A tryptophan on a β-strand, flanked along that strand by a methionine and a phenylalanine, marks the site on the cupin type-2 domain-containing protein of Anaeramoeba flamelloides where this 93-residue minibinder is modelled. All structures and binding effects described here are computed, not measured.

Target sequence: MSITKTLFIKSNHNGGEHSCFSQNTSSIGTSNVLLIEHSVGQVVDNHAHDEWHMIFIRSGKIQFTVLETEYNAEPGDTLVIPPNTKHSFKVLGEKPCHTLCLTINK

Starting binder: SEPKIERLYYRLRLRLRKADGSIVELDIVLRIRRVENEEGEEVYRAIIDIERRHKGERIPIREEYEIPGDVTNEELYMAAMQILARAIRQFLA

Backbone model:
């Protein structure tokens, strides 16, 4: 079996902005840590990486499609996408979406 | 048929700037080992150490999880990611 399961963790802080930080991250033993602003209406086409992708929604709303499953993510939500798993996203609503995104090797 | 993973190790060190300009530092170490529990069963013991530093305060947190020993390697990696994600979520509020 080569199908890799996606983990989606909902916040119990529904509807709020989770805007408690901005960036200067570093990691030791982890690949990369990014603070990302996704523009209003941004769409990113289906793609895959050879790392784990751990995405924490800080503000705004975003729809991820992982394989064929849609996840509507809001501030406080977390999405974990396994390696080599195709995904796409589009920013929802009229505000930018800010994320903390970690790529994690092994 | 795939050999079971015996150990996993992850280390993540984050420096996050809060809205008030202060810096939160998180030093997270996750160690997972295949061991025999007190009932004689093979399990994975996951220990996560988190050190949070903010405004001169240092707060160490240690949590332990037991993962069934019959999980596949893929399931073990997912469990590790869940533990890391939960740890990080605690400090993003």
């Amino acid at each position: 079996m080569s199908i890799t399961k996606t983990l989606f963790i909902k916040s119990n802080h529904n509807g709020g902005e989770h805007s408690c930080f901005s960036q200067n991250t570093s990691s030791i033993g982890t690949s990369n840590v990014l603070l990302i602003e996704h523009s209003v209406g941004q769409v990113v086409d289906n793609h895959a990486h050879d790392e784990w992708h751990m995405i924490f929604i800080r503000s705004g709303k975003i729809q991820f499609t992982v394989l064929e499953t849609e996840y509507n993510a809001e501030p406080g939500d977390t999405l974990v996408i396994p390696p080599n798993t195709k995904h796409s996203f589009k920013v929802l609503g009229e505000k930018p979406c800010h994320t903390l995104c970690l790529t994690i090797n092994k | 048929s795939e050999p079971k993973i015996e150990r996993l190790y992850y280390r993540l060190r984050l420096r996050l700037r809060k809205a008030d300009g202060s810096i939160v530092e998180l030093d997270i170490v996750l160690r997972i080992r295949r061991v025999e529990n007190e009932e004689g069963e093979e399990v994975y013991r996951a220990i996560i150490d988190i050190e949070r530093r903010h405004k001169g305060e240092r707060i160490p947190i240690r949590e332990e999880y037991e993962i069934p020993g019959d999980v596949t390697n893929e399931e073990l990696y997912m469990a590790a990611m869940q533990i890391l994600a939960r740890a990080i979520r605690q400090f993003l509020a």

At the outset, the binder's helix lays Y77, M78 and M81 against target W52, and A85, I88 and R89 against target F56. The binder's first strand sets L12 and L14 beside target T30, V33 and L102. Each step mutates the parent, meaning the best design so far.

Step 1, Y77R, is predicted to strengthen binding. The tyrosine on the binder's helix lies against target W52 and K106, whereas the arginine keeps only the tryptophan. A positive side chain can interact well with an aromatic ring, which may account for the gain. R77 is carried forward.

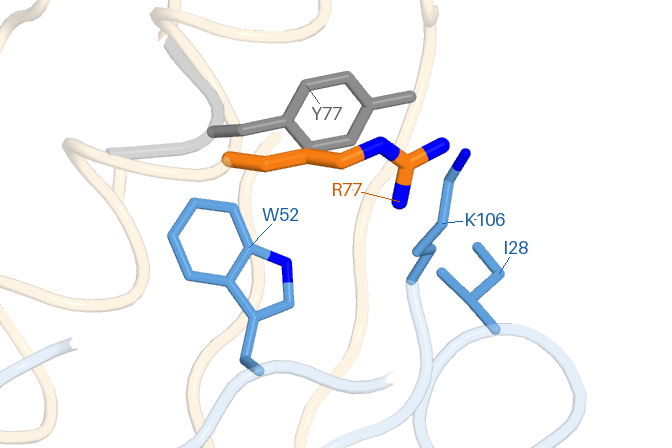
Y77R near target I28, W52 and K106, with the old side chain gray, the new one orange and target residues blue. The close-ups each come from a single predicted structure, whose polar contacts are dashed; some don't hold up in repeat predictions, and the text doesn't count them.

Step 2, A93N, is predicted to be neutral. The alanine at the binder's C-terminus has no lasting partner, and the longer asparagine reaches target H18 in a loop. That added contact brings no clear benefit, so the parent stays as it is.

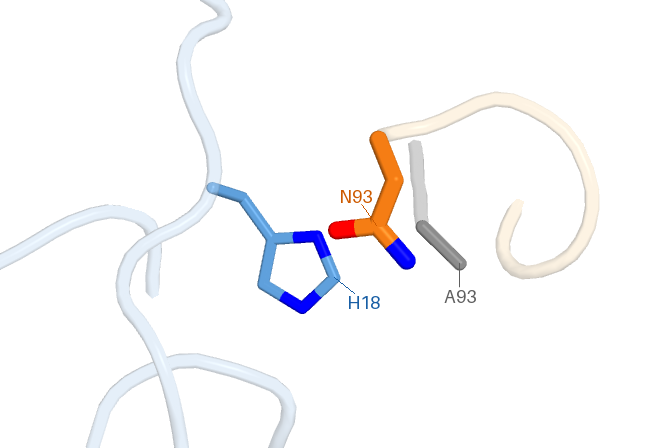
A93N beside target H18, with the old binder laid onto the new pose.

In step 3, R77E is expected to hurt. Glutamate rests against target W52 just as arginine does, so the difference presumably lies in the chemistry: a carboxylate is a poorer partner for the electron-rich face of a tryptophan. The parent keeps R77.

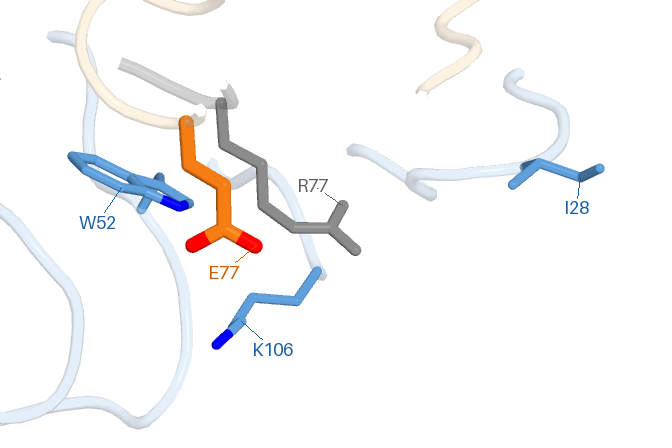
R77E with target I28, W52 and K106.

Step 4, R13Q, leaves predicted affinity about the same. On the binder's first strand, the arginine only grazes target Q23, while glutamine settles against target I28. Binder L16 trades target C20 for F21, and binder L92 loses target L100. Gains and losses may cancel, and the mutation is not kept.

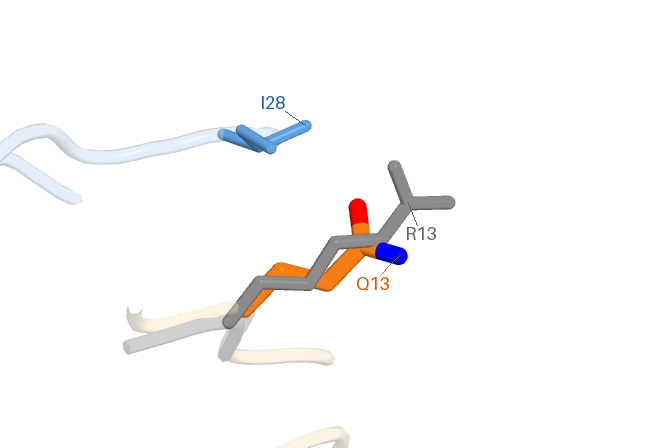
R13Q beside target I28, with the old binder overlaid on the new pose.

Step 5, Q82I+L84D, is expected to reduce affinity sharply. In the parent's helix, Q82 touches target L7, and L84 sits at the edge of target M54 and I104. The mutant cannot be placed reliably, so its contacts are unknown. A charge beside those nonpolar residues is a plausible cost, but either mutation could be responsible. Both are dropped.

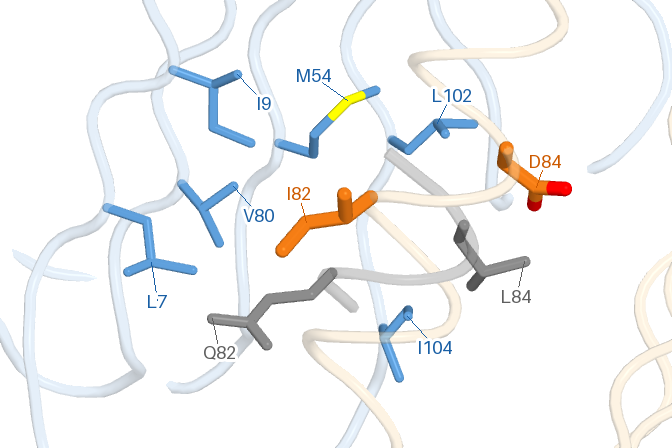
Q82I+L84D with target L7, I9, M54 and I104 among the residues drawn.

With L14I, step 6 makes no real difference to predicted binding. The strand leucine contacts target V33, whereas the β-branched isoleucine only brushes target L102. The pose shifts, bringing binder A85 onto target F56 but costing binder R89 its hydrogen bonds to target G76 and T78. L14 stays.

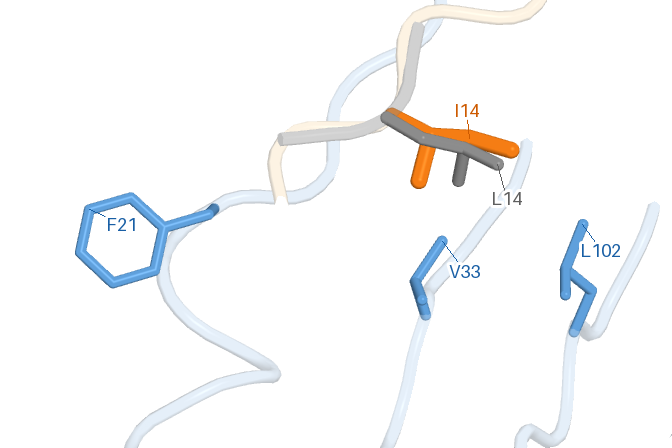
L14I near target F21, V33 and L102, with the old binder overlaid on the new pose.

Step 7, Q82K+L84M, is predicted to be neutral. Lysine gives up the glutamine's contact with target L7, while methionine meets target M54 more fully than leucine does. The binder shifts and its L16 leaves target C20. One helix mutation may offset the other, and neither is carried forward.

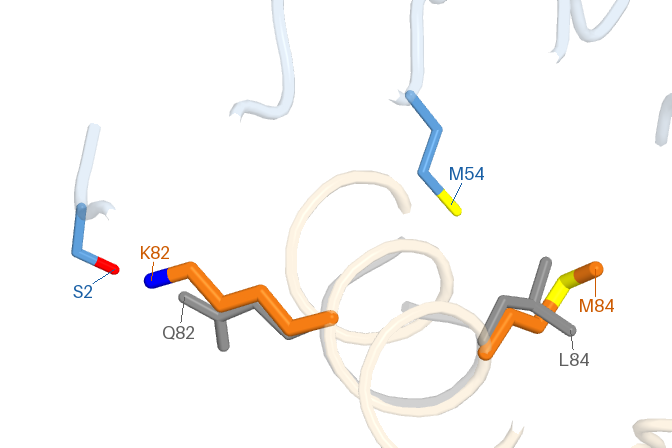
Q82K+L84M near target S2 and M54, with the old binder overlaid on the new pose.

Step 8, R13Y+R15L+Q82N, is expected to enhance affinity. On the binder's strand, Y13 only skims target T25 and S27, and the backbone hydrogen bond at position 15 moves from target F21 to Q23. On the helix, Q82 had leaned on target L7, but the shorter N82 hydrogen-bonds to the backbone of target I3 and T6. Binder A79 also pairs its backbone with target I3, and binder I83 touches that residue. Securing the target's N-terminal segment is a likely source of the gain, though this step does not separate the mutations. All three enter the parent.

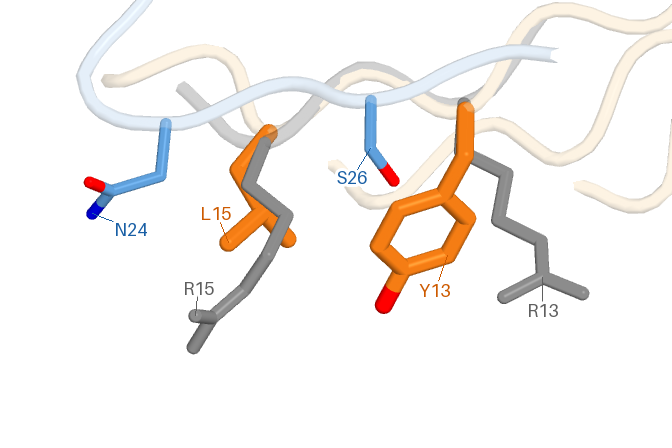
R13Y+R15L near target N24 and S26, with the old binder overlaid on the new pose.

Step 9, M78Y, is predicted to weaken binding. The helix methionine nestles among target T4, K5, L7, W52, V80 and P82. Tyrosine adds hydrogen bonds to the backbone of target T4 and T6 but leaves L7 and V80, and binder L15 and A79 lose their backbone pairing with the target. A flexible nonpolar chain seems to fit here better than a rigid ring, and M78 is retained.

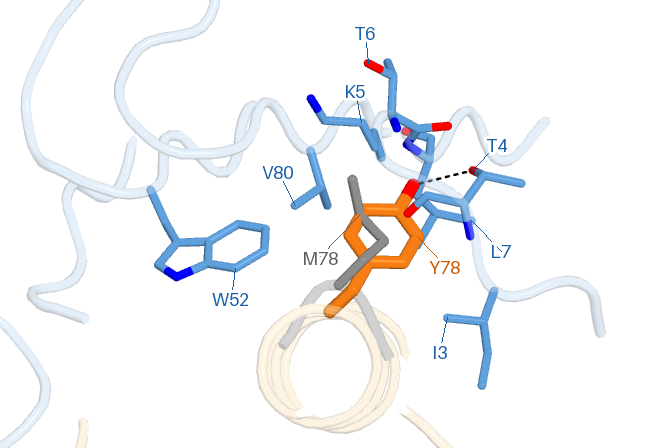
M78Y among target I3 to L7, W52 and V80.

In step 10, L15R+R89Q is expected to help. Back at position 15, arginine only grazes target S22 and lacks the leucine's backbone bond to target Q23. On the helix, Q89 keeps the arginine's contact with target F56 and its bond to the G76 backbone, and adds hydrogen bonds to target T78 and the I9 backbone. An amide, which both donates and accepts, may suit this spot, although neither mutation is tested alone. The pair is carried forward.

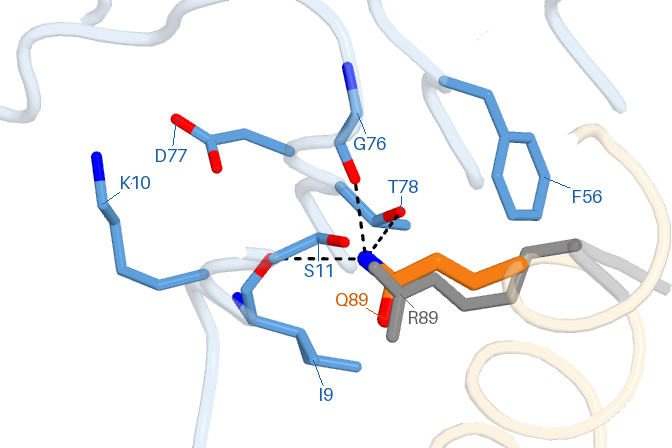
R89Q with target I9, F56, G76, T78 and their neighbours.

Step 11, V71L, is inferior to the parent by the score. The valine, in a binder loop ahead of the helix, lightly touches target T4, and leucine finds no stable partner. Binder E75 and M78 lose T4 too, suggesting that the larger residue unsettles the target's N-terminal segment. V71 stays.

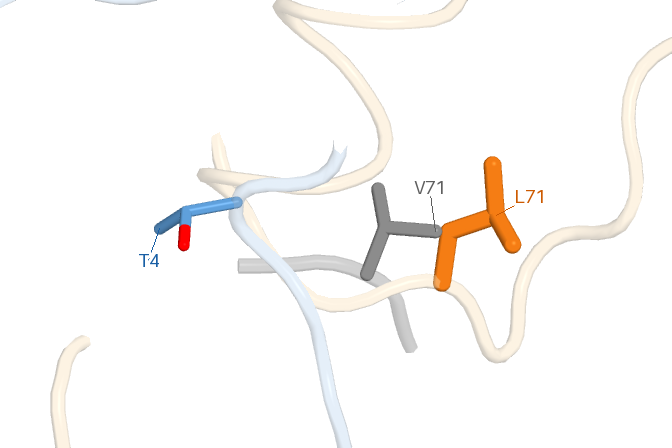
V71L beside target T4.

Step 12, L14P, is predicted to be deleterious. Leucine lies against target V33 and L102, while proline scarcely reaches V33. Proline also lacks a backbone NH and fits poorly in a β-strand, so it probably compromises the strand as well as the packing. The parent is unchanged.

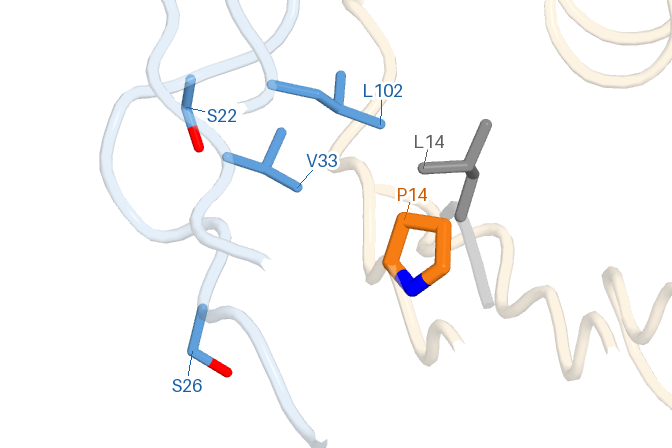
L14P with target S22, S26, V33 and L102.

In step 13, N82D is expected to reduce affinity greatly. The hydrogen bonds to the backbone of target I3 and T6 disappear, leaving aspartate against target L7, and binder E75 and M78 lose contacts nearby. Aspartate has nearly the shape of asparagine but cannot donate to backbone carbonyls, which points to the amide NH2 as the important group. N82 is kept.

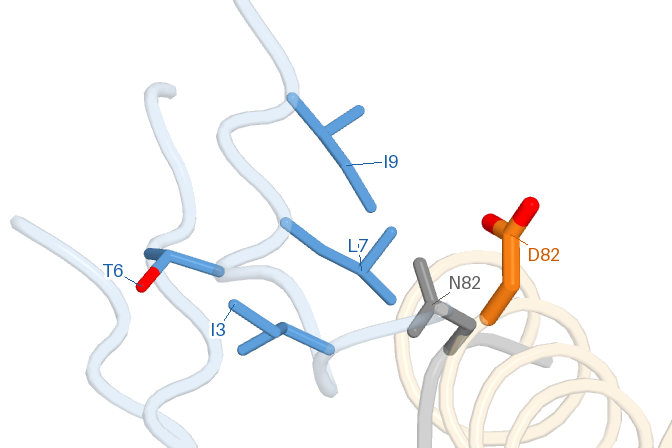
N82D with target I3, T6, L7 and I9.

Step 14, N82L, is far inferior by the score. Leucine finds nonpolar partners in target L7 and I9 but cannot form the asparagine's hydrogen bonds, and binder M78 loses target T4, K5 and T6. Since an uncharged replacement also fares badly, the missing bonds explain both results better than charge does. The parent again keeps N82.

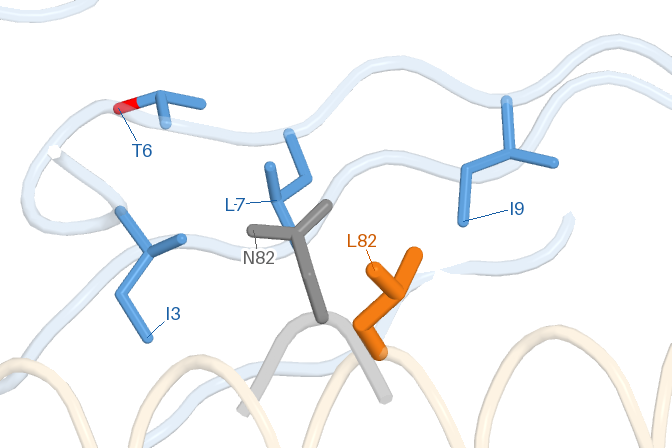
N82L with target I3, T6, L7 and I9.

Step 15 repeats R77E on the current parent, and it is predicted to weaken binding. Both side chains touch target W52, while binder M78 trades target V80 for P82. The result agrees with step 3 and supports the inference that an acid is unwelcome beside this tryptophan. R77 remains.

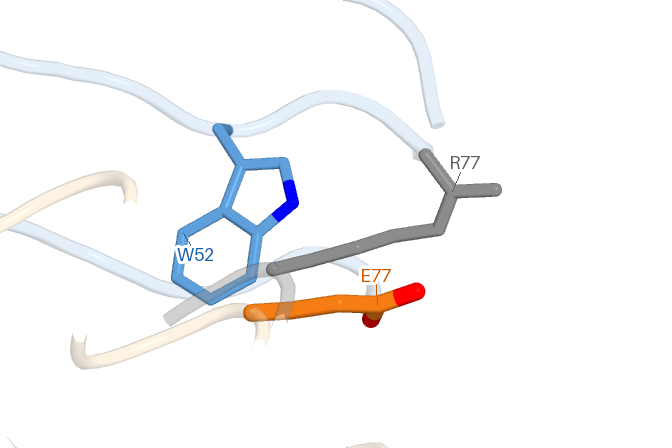
R77E beside target W52.

Step 16, A85M, is expected to hurt badly. The helix alanine sits against target M54, and methionine extends to target I9, F56, T78 and V80 as well. However, binder L84 loses target M54, and binder M78 loses target K5 and T6. The extra bulk probably props the helix out of its seat despite the added contacts, and the mutation is discarded.

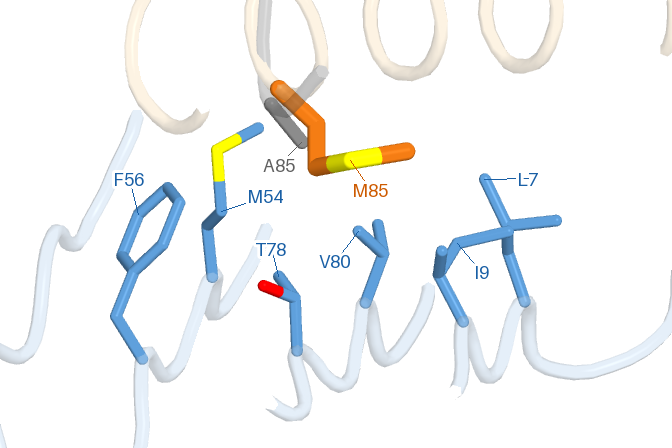
A85M among target L7, I9, M54, F56, T78 and V80.

In step 17, E75I is predicted to be strongly deleterious. The glutamate, early in the helix, lies against target T4, whereas isoleucine meets target I3. Binder A79 loses its backbone bond to I3, and binder M78 leaves target T4 and V80. The nonpolar side chain may draw the target's N-terminal segment out of position. E75 stays.

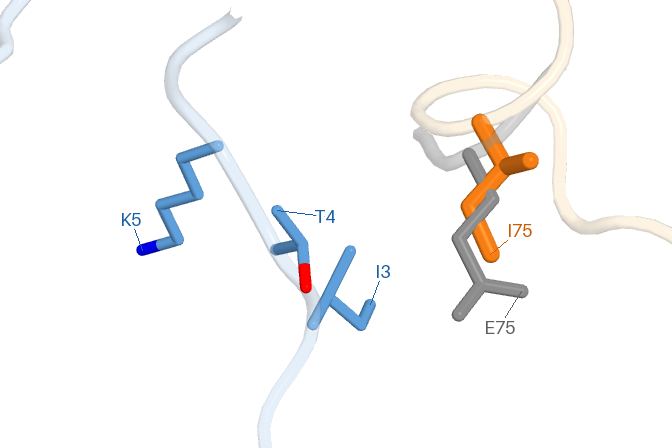
E75I with target I3, T4 and K5.

Step 18 returns to A93N, which on this parent is predicted to be beneficial. The terminal alanine touches target H13, while asparagine makes only glancing contact with target E17, H18, S19 and R58. Elsewhere, binder R11 gains target I28, and binder L12 gains target G29 and I104. A polar residue may suit these polar surroundings, but the contacts do not clearly explain the difference from step 2. N93 joins the parent.

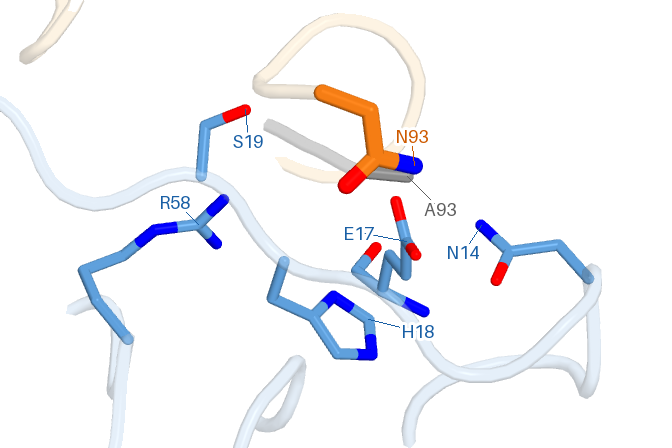
A93N near target N14, E17, H18, S19 and R58, with the old binder overlaid on the new pose.

Step 19, A85S, is predicted to weaken binding severely. Serine keeps the alanine's contact with target M54 and adds F56, but binder Y13 and R15 lose backbone hydrogen bonds to target I28 and T25. Burying a hydroxyl among nonpolar residues is probably costly. Together with step 16, this suggests that the position needs to be both small and nonpolar, and A85 is retained.

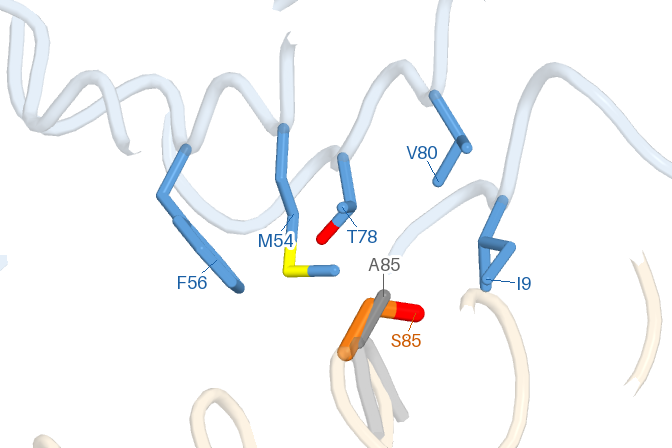
A85S among target I9, M54, F56, T78 and V80.

The best design overall comes from step 18 and is far superior to the start by the score. It carries R13Y+Y77R+Q82N+R89Q+A93N, with position 15 back at its original arginine, and its interface is predicted with confidence.

Final binder: SEPKIERLYYRLYLRLRKADGSIVELDIVLRIRRVENEEGEEVYRAIIDIERRHKGERIPIREEYEIPGDVTNEELRMAAMNILARAIQQFLN

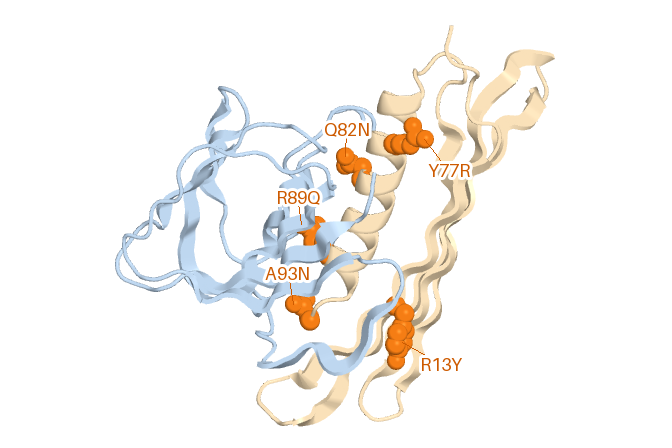
The whole final complex, with the target pale blue, the binder pale orange and side chains that differ from the start as orange spheres.

For this target, the predictions favor a helix with a nonpolar face over target W52, M54 and F56. On the binder, that means a flexible methionine at 78 and a small alanine at 85, supported by M81, L84, I88 and, just past the helix, L92. They favor amides at the borders of that face: binder N82 bonds to the backbone of target I3 and T6, and binder Q89 bonds to target I9, G76 and T78. Binder E75 and A79 help hold the target's N-terminal segment, and arginine is preferred at 77, although it has no steady contact in the final model. Asparagine at 93 is favored only in the later background. Alongside the helix, binder Y13, R15 and R17 pair through their backbones with the target stretch from S22 to I28, while binder L12, L14 and L16 supply nonpolar packing.

The predictions disfavor an acid at binder position 77, loss of the asparagine at 82, bulk or a hydroxyl at 85, tyrosine at 78, proline at 14, and the larger or more nonpolar replacements tried at 71 and 75. Extra contacts at one position tend not to pay when they displace the backbone hydrogen bonds and packing around it.